# Reading a minibinder's interface with a probable phosphatase

The target is the probable phosphatase CLI_3563 from Clostridium botulinum: MRYLVDTHTHTIVSGHAYTTFLENVQEASNIGLKVLGTTDHGPSMPGGPNLFYFNNFKVMPRKLKGVTLLHGCEANIIDFKGMLDIPDFTQKKLDVIIASLHDVCIRPGSMEENTEALINVMENPYVDILGHIGNPSFPINEEVVVKKAKEKNVLIEINNGSFVSRKGSEETCKKVANLCKKHKVNIIVGSDSHVCFQIGRFPKADNMLKEIGMPEELIINNEENKILEYLKNKGKLKDLNLD

The starting design is a 74-residue minibinder: MRFARGSPGSYVAQVIHLIVHEGGTAADVRFLARLFDRYADDPDVRELRERFASFIEHGEFDPEARAVVDELLR

Co-folded model of the target and the binder:
Amino acid sequence: MRYLVDTHTHTIVSGHAYTTFLENVQEASNIGLKVLGTTDHGPSMPGGPNLFYFNNFKVMPRKLKGVTLLHGCEANIIDFKGMLDIPDFTQKKLDVIIASLHDVCIRPGSMEENTEALINVMENPYVDILGHIGNPSFPINEEVVVKKAKEKNVLIEINNGSFVSRKGSEETCKKVANLCKKHKVNIIVGSDSHVCFQIGRFPKADNMLKEIGMPEELIINNEENKILEYLKNKGKLKDLNLD
Amino acid sequence: MRFARGSPGSYVAQVIHLIVHEGGTAADVRFLARLFDRYADDPDVRELRERFASFIEHGEFDPEARAVVDELLR
Repeated sequence: MRYLVDTHTHTIVSGHAYTTFLENVQEASNIGLKVLGTTDHGPSMPGGPNLFYFNNFKVMPRKLKGVTLLHGCEANIIDFKGMLDIPDFTQKKLDVIIASLHDVCIRPGSMEENTEALINVMENPYVDILGHIGNPSFPINEEVVVKKAKEKNVLIEINNGSFVSRKGSEETCKKVANLCKKHKVNIIVGSDSHVCFQIGRFPKADNMLKEIGMPEELIINNEENKILEYLKNKGKLKDLNLD
Repeated sequence: MRFARGSPGSYVAQVIHLIVHEGGTAADVRFLARLFDRYADDPDVRELRERFASFIEHGEFDPEARAVVDELLR
């Protein structure tokens, strides 16, 4: 499948990624990507950026080198009530928010506690994407989470990086994807890139989605306007006209 | 106050500055209250919690946000 969107990318600002925003945009342009989301880790990640980074995106263009730019955050869930590590003031300014569980930001709980965290975070109207669920370090009730995502119109991420860096994720990501297919929940494929050469490349996620026969209408990043319309319908991207 | 870069104190101070200088909502004030609780063992955060009233003098809050601030400072 041809993917035209990547919303889960990191820059050097995340502290353990190795390319700048401009290098990432250049790579996105070189490979024909239409939409690039810059979603560095939230402030509770060790080595990550401070809040001022997320509050100054007004200086950035909407489009550069033929690529539409989304300025966002991979926000850390920091308690089981669904609190993110960025305040409301910051959240309402961002183009896209991925909400993720990371064990350096929140100690993994029971399956019930981790499930509750994800259920609660989806009540937040600024949250667009649940990042890399199906991580065995955070066991969850996958069907309960997937059904809630349908209810709240939250995108479930199929994270290509999880197949490489999160041991045991192949089986759990496949389970999550099958549940999304069953319940007709929209997914978005993300690279979780930490160097520009990973941007827009999803070989492991793509192979799994082909294997299970994931319907193309559920895959948000195979058309440029699917993600842009999704975000505009949530009241985001007011500066962008979709023709 | 001076806080180590990347510390809980630095983070909480930035949140307070945003609320006070940019006009915080009730949701932002509740966010700050949860941060005070989350980092309650951090001495810099405890100091910021005690000094929050000195920052509030410049804040403009709607009635709902004001009620949350009043509750936090009680």

The site combines loops and helices. The binder's first helix lies against target P43, N50, L51, F52 and F89. Its second helix follows the target stretch from M83 to F89, where hydrophobic side chains mix with aspartates, and reaches I78 and C105.

All structures and shifts in binding here are computed, not measured. Each trial alters the template, meaning the best design so far.

## Trial 1

Problem: Binder F31, in helix 2, rests on target M83, D85, I86 and P87. Is F31S a gain-of-affinity substitution?

Solution: No, it reduces predicted affinity, and the template stays. No reliable pose emerges, but a small, polar serine probably cannot cover this largely hydrophobic patch.

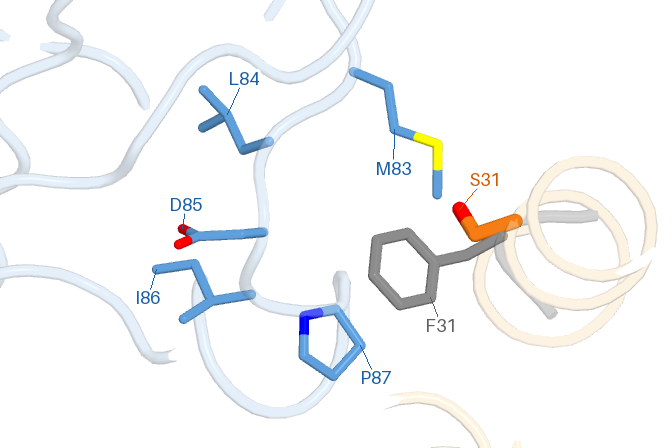
F31S, with the old side chain gray, the new one orange, and target M83, L84, D85, I86 and P87 blue. In every panel, a dashed line is a polar contact in that particular model; the text goes by what most predictions agree on, which may be fewer bonds.

## Trial 2

Problem: Binder Q14, in helix 1, touches target N50 and F52 and hydrogen-bonds to the L51 backbone. Could Q14A weaken the interaction?

Solution: Unlikely; it is predicted to strengthen it slightly, and Q14A enters the template. Alanine sits against target L51 and F52, while binder L35 leaves target M83. Nonpolar packing may offset the lost hydrogen bond.

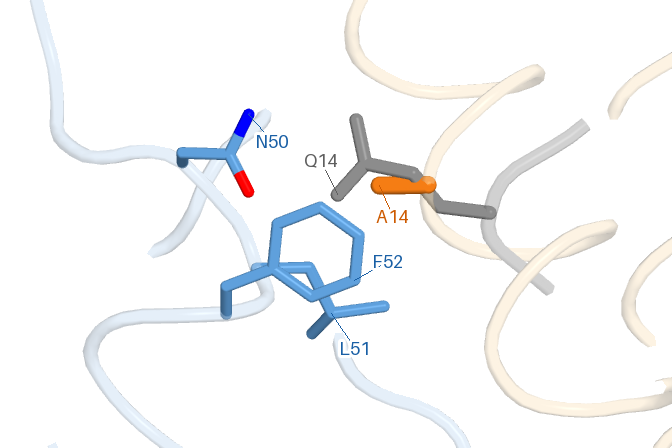
Q14A beside target N50, L51 and F52.

## Trial 3

Problem: Binder G6, in a loop, has no steady partner, A14 touches target L51 and F52, and binder F31 covers the target's M83 patch. Does G6N+A14Q+F31L raise, lower or preserve binding?

Solution: It raises predicted binding greatly, and all three changes carry forward. N6 hydrogen-bonds to the target backbone at G48 and N50, and the restored Q14 does so at L51 and F52. L31 keeps phenylalanine's partners, and binder T25 gains a hydrogen bond to target D88. New bonds and a better-fitting leucine could both help, but this trial cannot divide the credit.

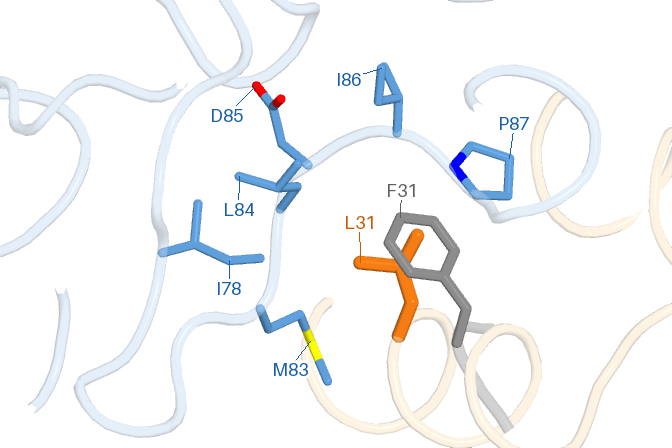
F31L among target I78, M83, L84, D85, I86 and P87.

## Trial 4

Problem: In binder helix 1, S10 grazes target N50, while H17 and E22 lean on target F52 and F89, respectively. Will S10Y+H17F+E22K let the binder engage the target more strongly?

Solution: No, far less strongly in the prediction, so the template stands. Y10 hydrogen-bonds to target N50, and F17 and K22 keep their predecessors' partners. Binder N6 loses its bond to the target N50 backbone, and binder Y11 leaves target S44. Added bulk may unsettle the helix, though no single change can be blamed.

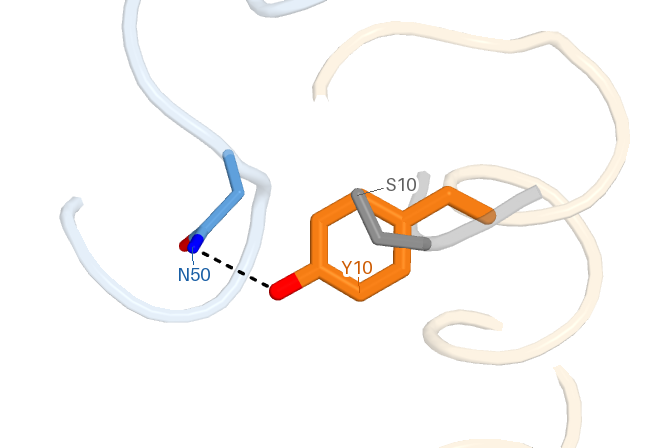
S10Y beside target N50.

## Trial 5

Problem: Binder S10 grazes target N50, L31 covers the target's M83 patch, and A65, in helix 4, has no steady contact. Is binding enhanced by S10Y+L31A+A65S?

Solution: No, modelled binding is greatly diminished, and the changes are dropped. The pose shifts, leaving A31 against target D88. Y10 only brushes target N50, and S65 finds no partner. Losing leucine's hydrophobic bulk is a plausible cause, although it is not tested alone.

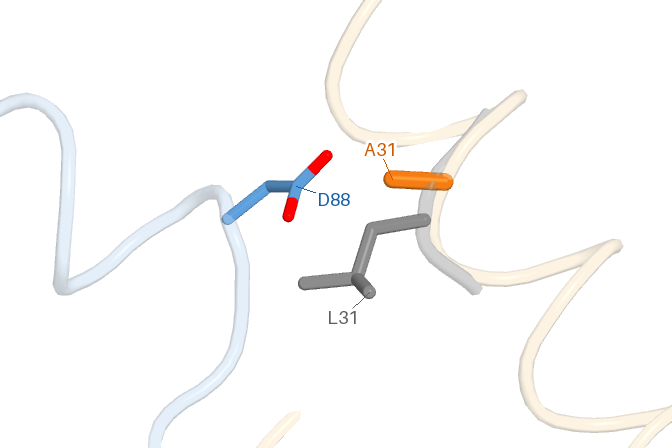
L31A near target D88, with the old binder overlaid on the new pose.

## Trial 6

Problem: Binder S10 lies at the interface's edge, just reaching target N50. Is S10T a gain-of-affinity substitution?

Solution: Yes, predicted affinity improves slightly, and S10T joins the template. T10 makes no steady target contact, and binder N6 loses its bonds to the target backbone at G48 and N50. The contacts do not explain the gain, but they suggest those bonds are dispensable.

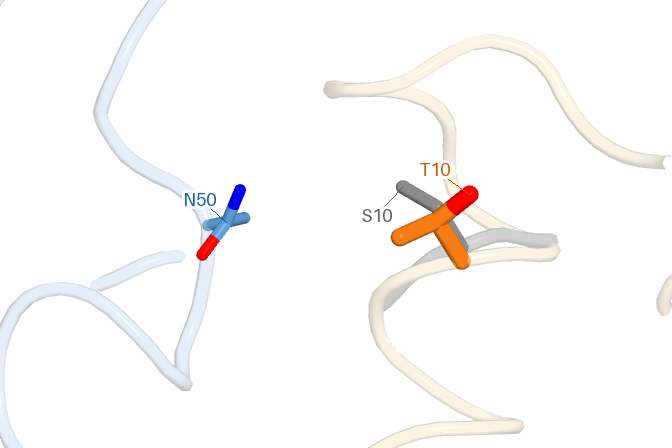
S10T shown with target N50.

## Trial 7

Problem: Binder N6 now skims target G48, P49 and N50. Binder L31 covers the target's M83 patch, and E57, in helix 3, has no steady partner. Could N6D+L31A+E57R weaken the interaction?

Solution: Yes, it is predicted to weaken it greatly, and the template is kept. Neither D6 nor R57 holds a target contact. The pose shifts and A31 again lands on target D88, while binder E22 gains a salt bridge to target K93. Both variants containing L31A move, which suggests that leucine helps seat the binder.

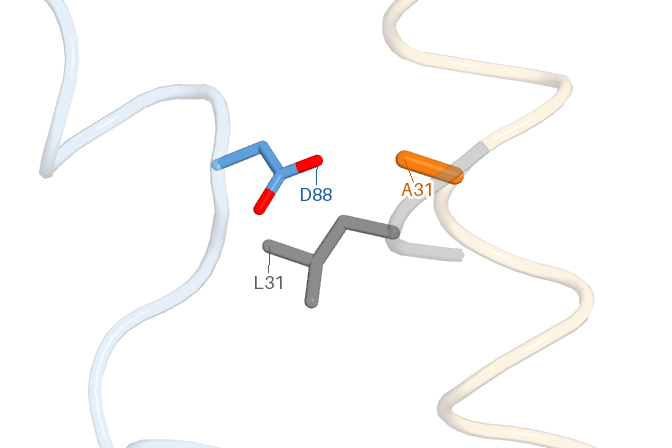
L31A and target D88, with the old binder superimposed on the new pose.

## Trial 8

Problem: Binder N6 makes only glancing contact with the target loop from G48 to N50. Indicate whether N6Y raises, lowers or preserves binding.

Solution: It lowers computed binding slightly, so N6 stays. Tyrosine merely brushes target G48 and N50, while binder Q14 trades packing against N50 for a hydrogen bond. The ring seems to find no pocket to reward its size.

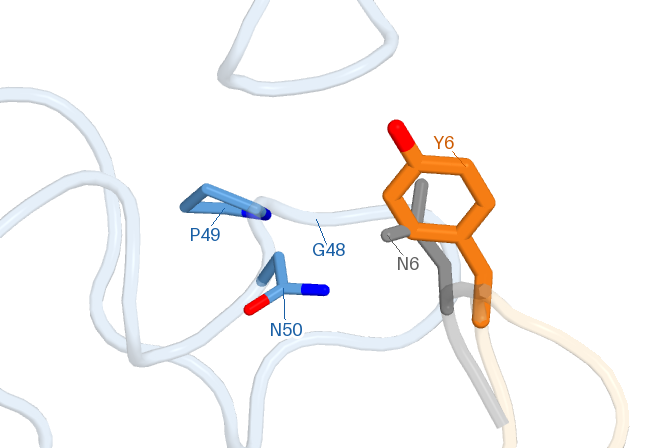
N6Y beside target G48, P49 and N50.

## Trial 9

Problem: Binder L31 lies on target M83, D85, I86 and P87. Will L31F let the binder engage the target more strongly?

Solution: No, it is expected to bind far less strongly, and L31 stays. Phenylalanine touches the same residues, but contacts elsewhere rearrange. Some appear, while binder L18 leaves target F89 and binder T25 loses its bond to target D88. The larger, rigid ring probably alters how both helices sit. This lone reversal supports a substantial role for F31L in trial 3.

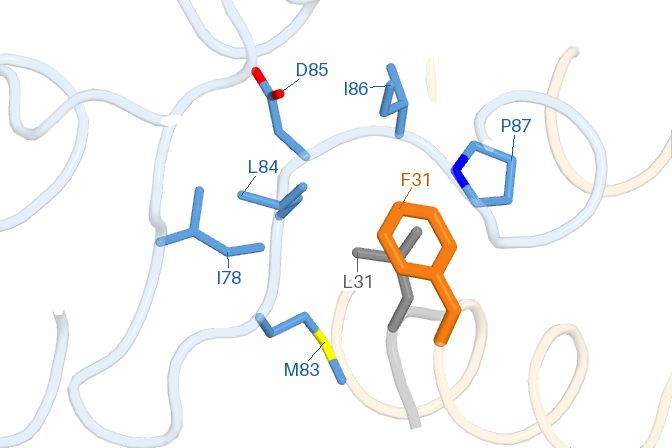
L31F among target I78, M83, L84, D85, I86 and P87.

## Trial 10

Problem: Binder Y11, in helix 1, rests on target P43 and S44 and hydrogen-bonds to the D85 backbone. Is binding enhanced by Y11F?

Solution: No, predicted binding is essentially unaltered, and the template keeps Y11. Phenylalanine cannot make the hydrogen bond but touches target P43, S44 and D85. The ring apparently matters more than the hydroxyl.

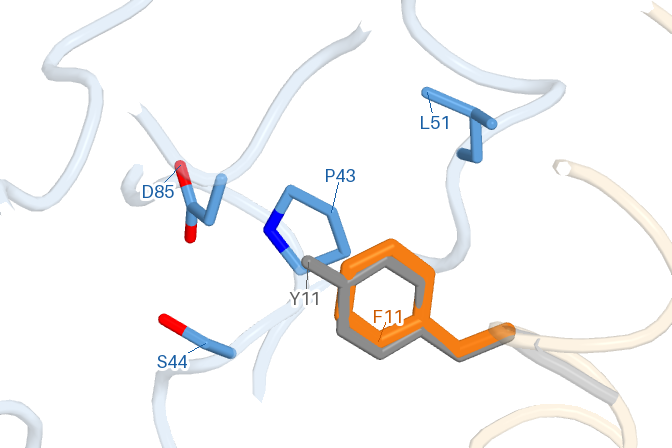
Y11F with target P43, S44, L51 and D85.

## Trial 11

Problem: Binder T25, in the loop between the first two helices, touches and hydrogen-bonds to target D88. Is T25H a gain-of-affinity substitution?

Solution: No, it reduces modelled affinity, so T25 remains. Histidine only grazes target D88 and K92, and binder L31 loses touch with target I86. Threonine's short side chain probably places a hydrogen-bond donor where the larger imidazole cannot.

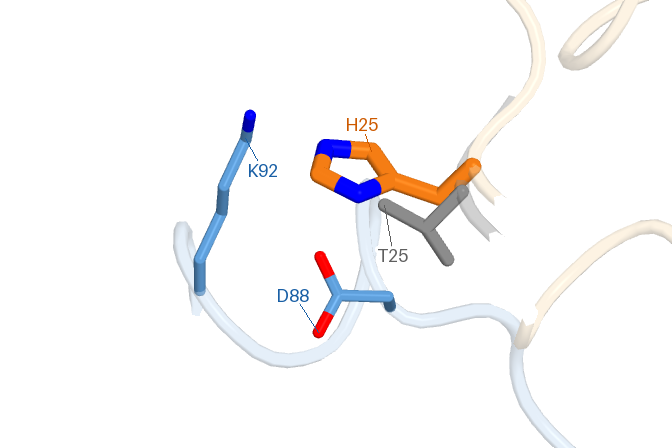
T25H near target D88 and K92.

## Trial 12

Problem: Binder Q14 hydrogen-bonds to the target backbone at L51 and F52, as does R38, in helix 2, at C105. Binder E22 leans on target F89. Could Q14V+E22W+R38V weaken the interaction?

Solution: Yes, a large weakening is predicted, and the template is unchanged. V14 still touches target L51 and F52, and W22 meets target F89, but V38 has no steady partner. Binder H17 and L18 both leave target F52. Valine side chains cannot replace the lost hydrogen bonds and suit helices poorly, so several causes may combine.

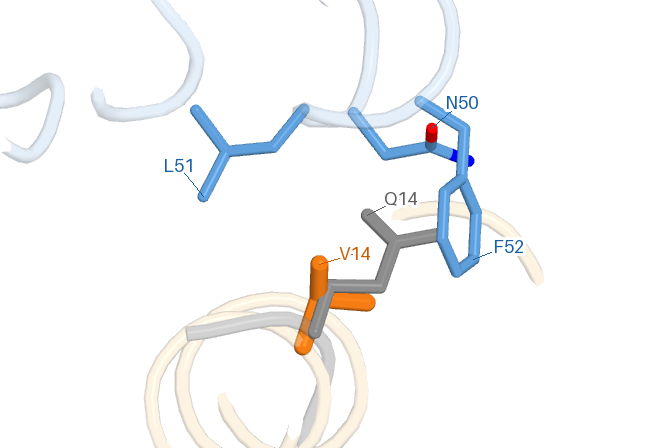
Q14V beside target N50, L51 and F52.

## Trial 13

Problem: Binder D28, in helix 2, touches target P87 and D88 and hydrogen-bonds to the D88 backbone, with the two negative charges close together. Does D28L raise, lower or preserve binding?

Solution: It lowers predicted binding greatly, and D28 stays. The resulting pose is too uncertain to read contacts from. Leucine removes the repulsion but also the side chain's ability to hydrogen-bond, which may be worth more here.

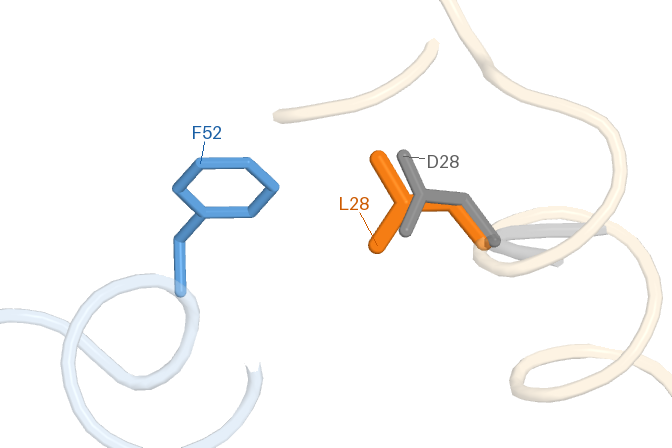
D28L, with target F52 drawn and the old binder overlaid on the new pose.

## Trial 14

Problem: Binder R5, in a loop, skims target N50. Binder Q14 bonds to the target backbone at L51 and F52, and H17 rests on that same F52. Will R5P+Q14K+H17F let the binder engage the target more strongly?

Solution: No, less strongly by prediction, and the template holds. P5 has no steady contact, while F17 stays on target F52. K14 still touches target L51 and F52 but hydrogen-bonds to N50 instead. Losing the backbone bonds may contribute, yet alanine manages without them in trial 2, so the cause remains open.

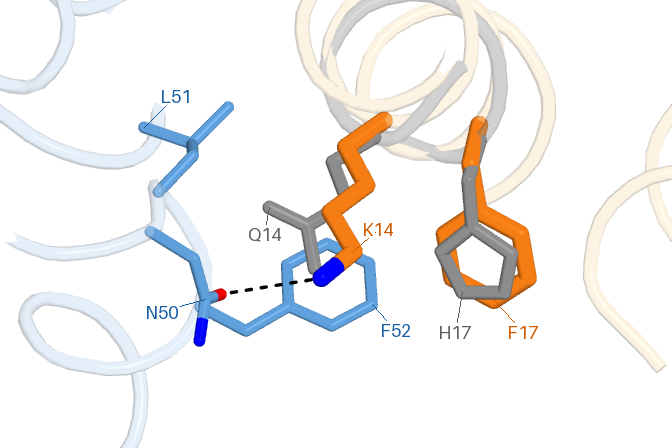
Q14K+H17F beside target N50, L51 and F52.

## Trial 15

Problem: Binder N6 sits lightly against target G48, P49 and N50. Is binding enhanced by N6D alone?

Solution: No, computed binding is essentially unaltered, and N6 is retained. Aspartate makes no steady contact, while binder V15 picks up target L51. This peripheral position seems to tolerate charge, making N6D an unlikely cause of the loss in trial 7.

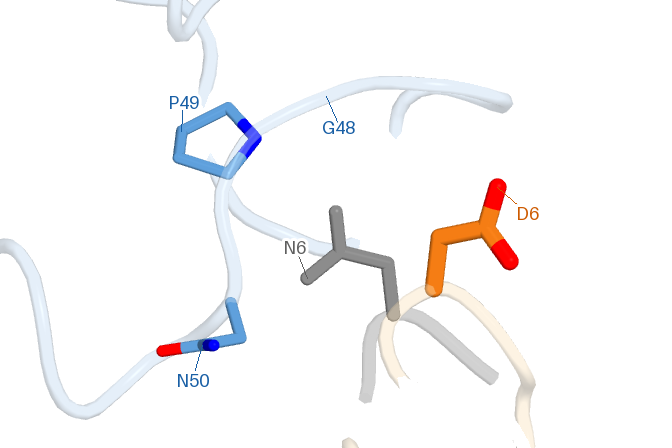
N6D shown with target G48, P49 and N50.

## What this target wants

The best design is the template from trial 6, which carries G6N+S10T+F31L and is predicted to bind far better than the start: MRFARNSPGTYVAQVIHLIVHEGGTAADVRLLARLFDRYADDPDVRELRERFASFIEHGEFDPEARAVVDELLR

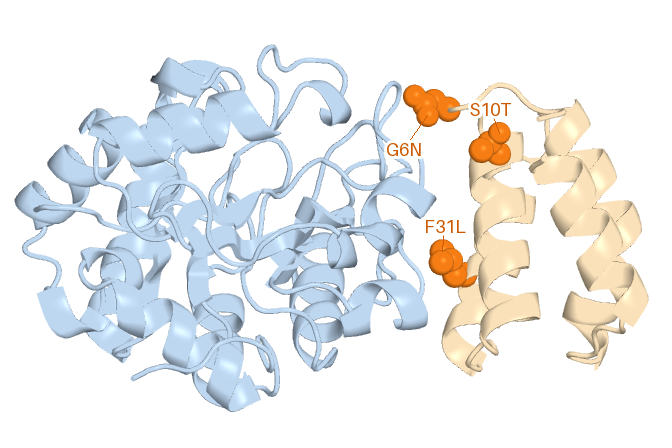
The final complex, with the target pale blue, the binder pale orange, and side chains that differ from the start as orange spheres.

The predictions favor a medium-sized aliphatic side chain at binder position 31, against target M83, D85, I86 and P87. Leucine does much better there than phenylalanine, and every variant with serine or alanine fares poorly. Near target D88, they favor short hydrogen-bonding residues, binder T25 and D28, despite the latter's like charge.

Along binder helix 1, position 11 takes either tyrosine or phenylalanine against target P43 and S44. Position 14 accommodates glutamine or alanine against target L51 and F52, whereas valine and lysine appear only in losing combinations. Binder H17, L18 and E22 cover target F52 and F89, and binder R34 and R38 reach the target backbone at I78 and C105, though none of these is tested alone. Binder positions 6 and 10 are peripheral, and single changes there have at most slight effects.

The predictions argue against making position 31 much larger or smaller than leucine, against adding bulk at the rim without a pocket to fill, and against giving up the hydrogen bonds to target D88, even to remove an apparent charge clash.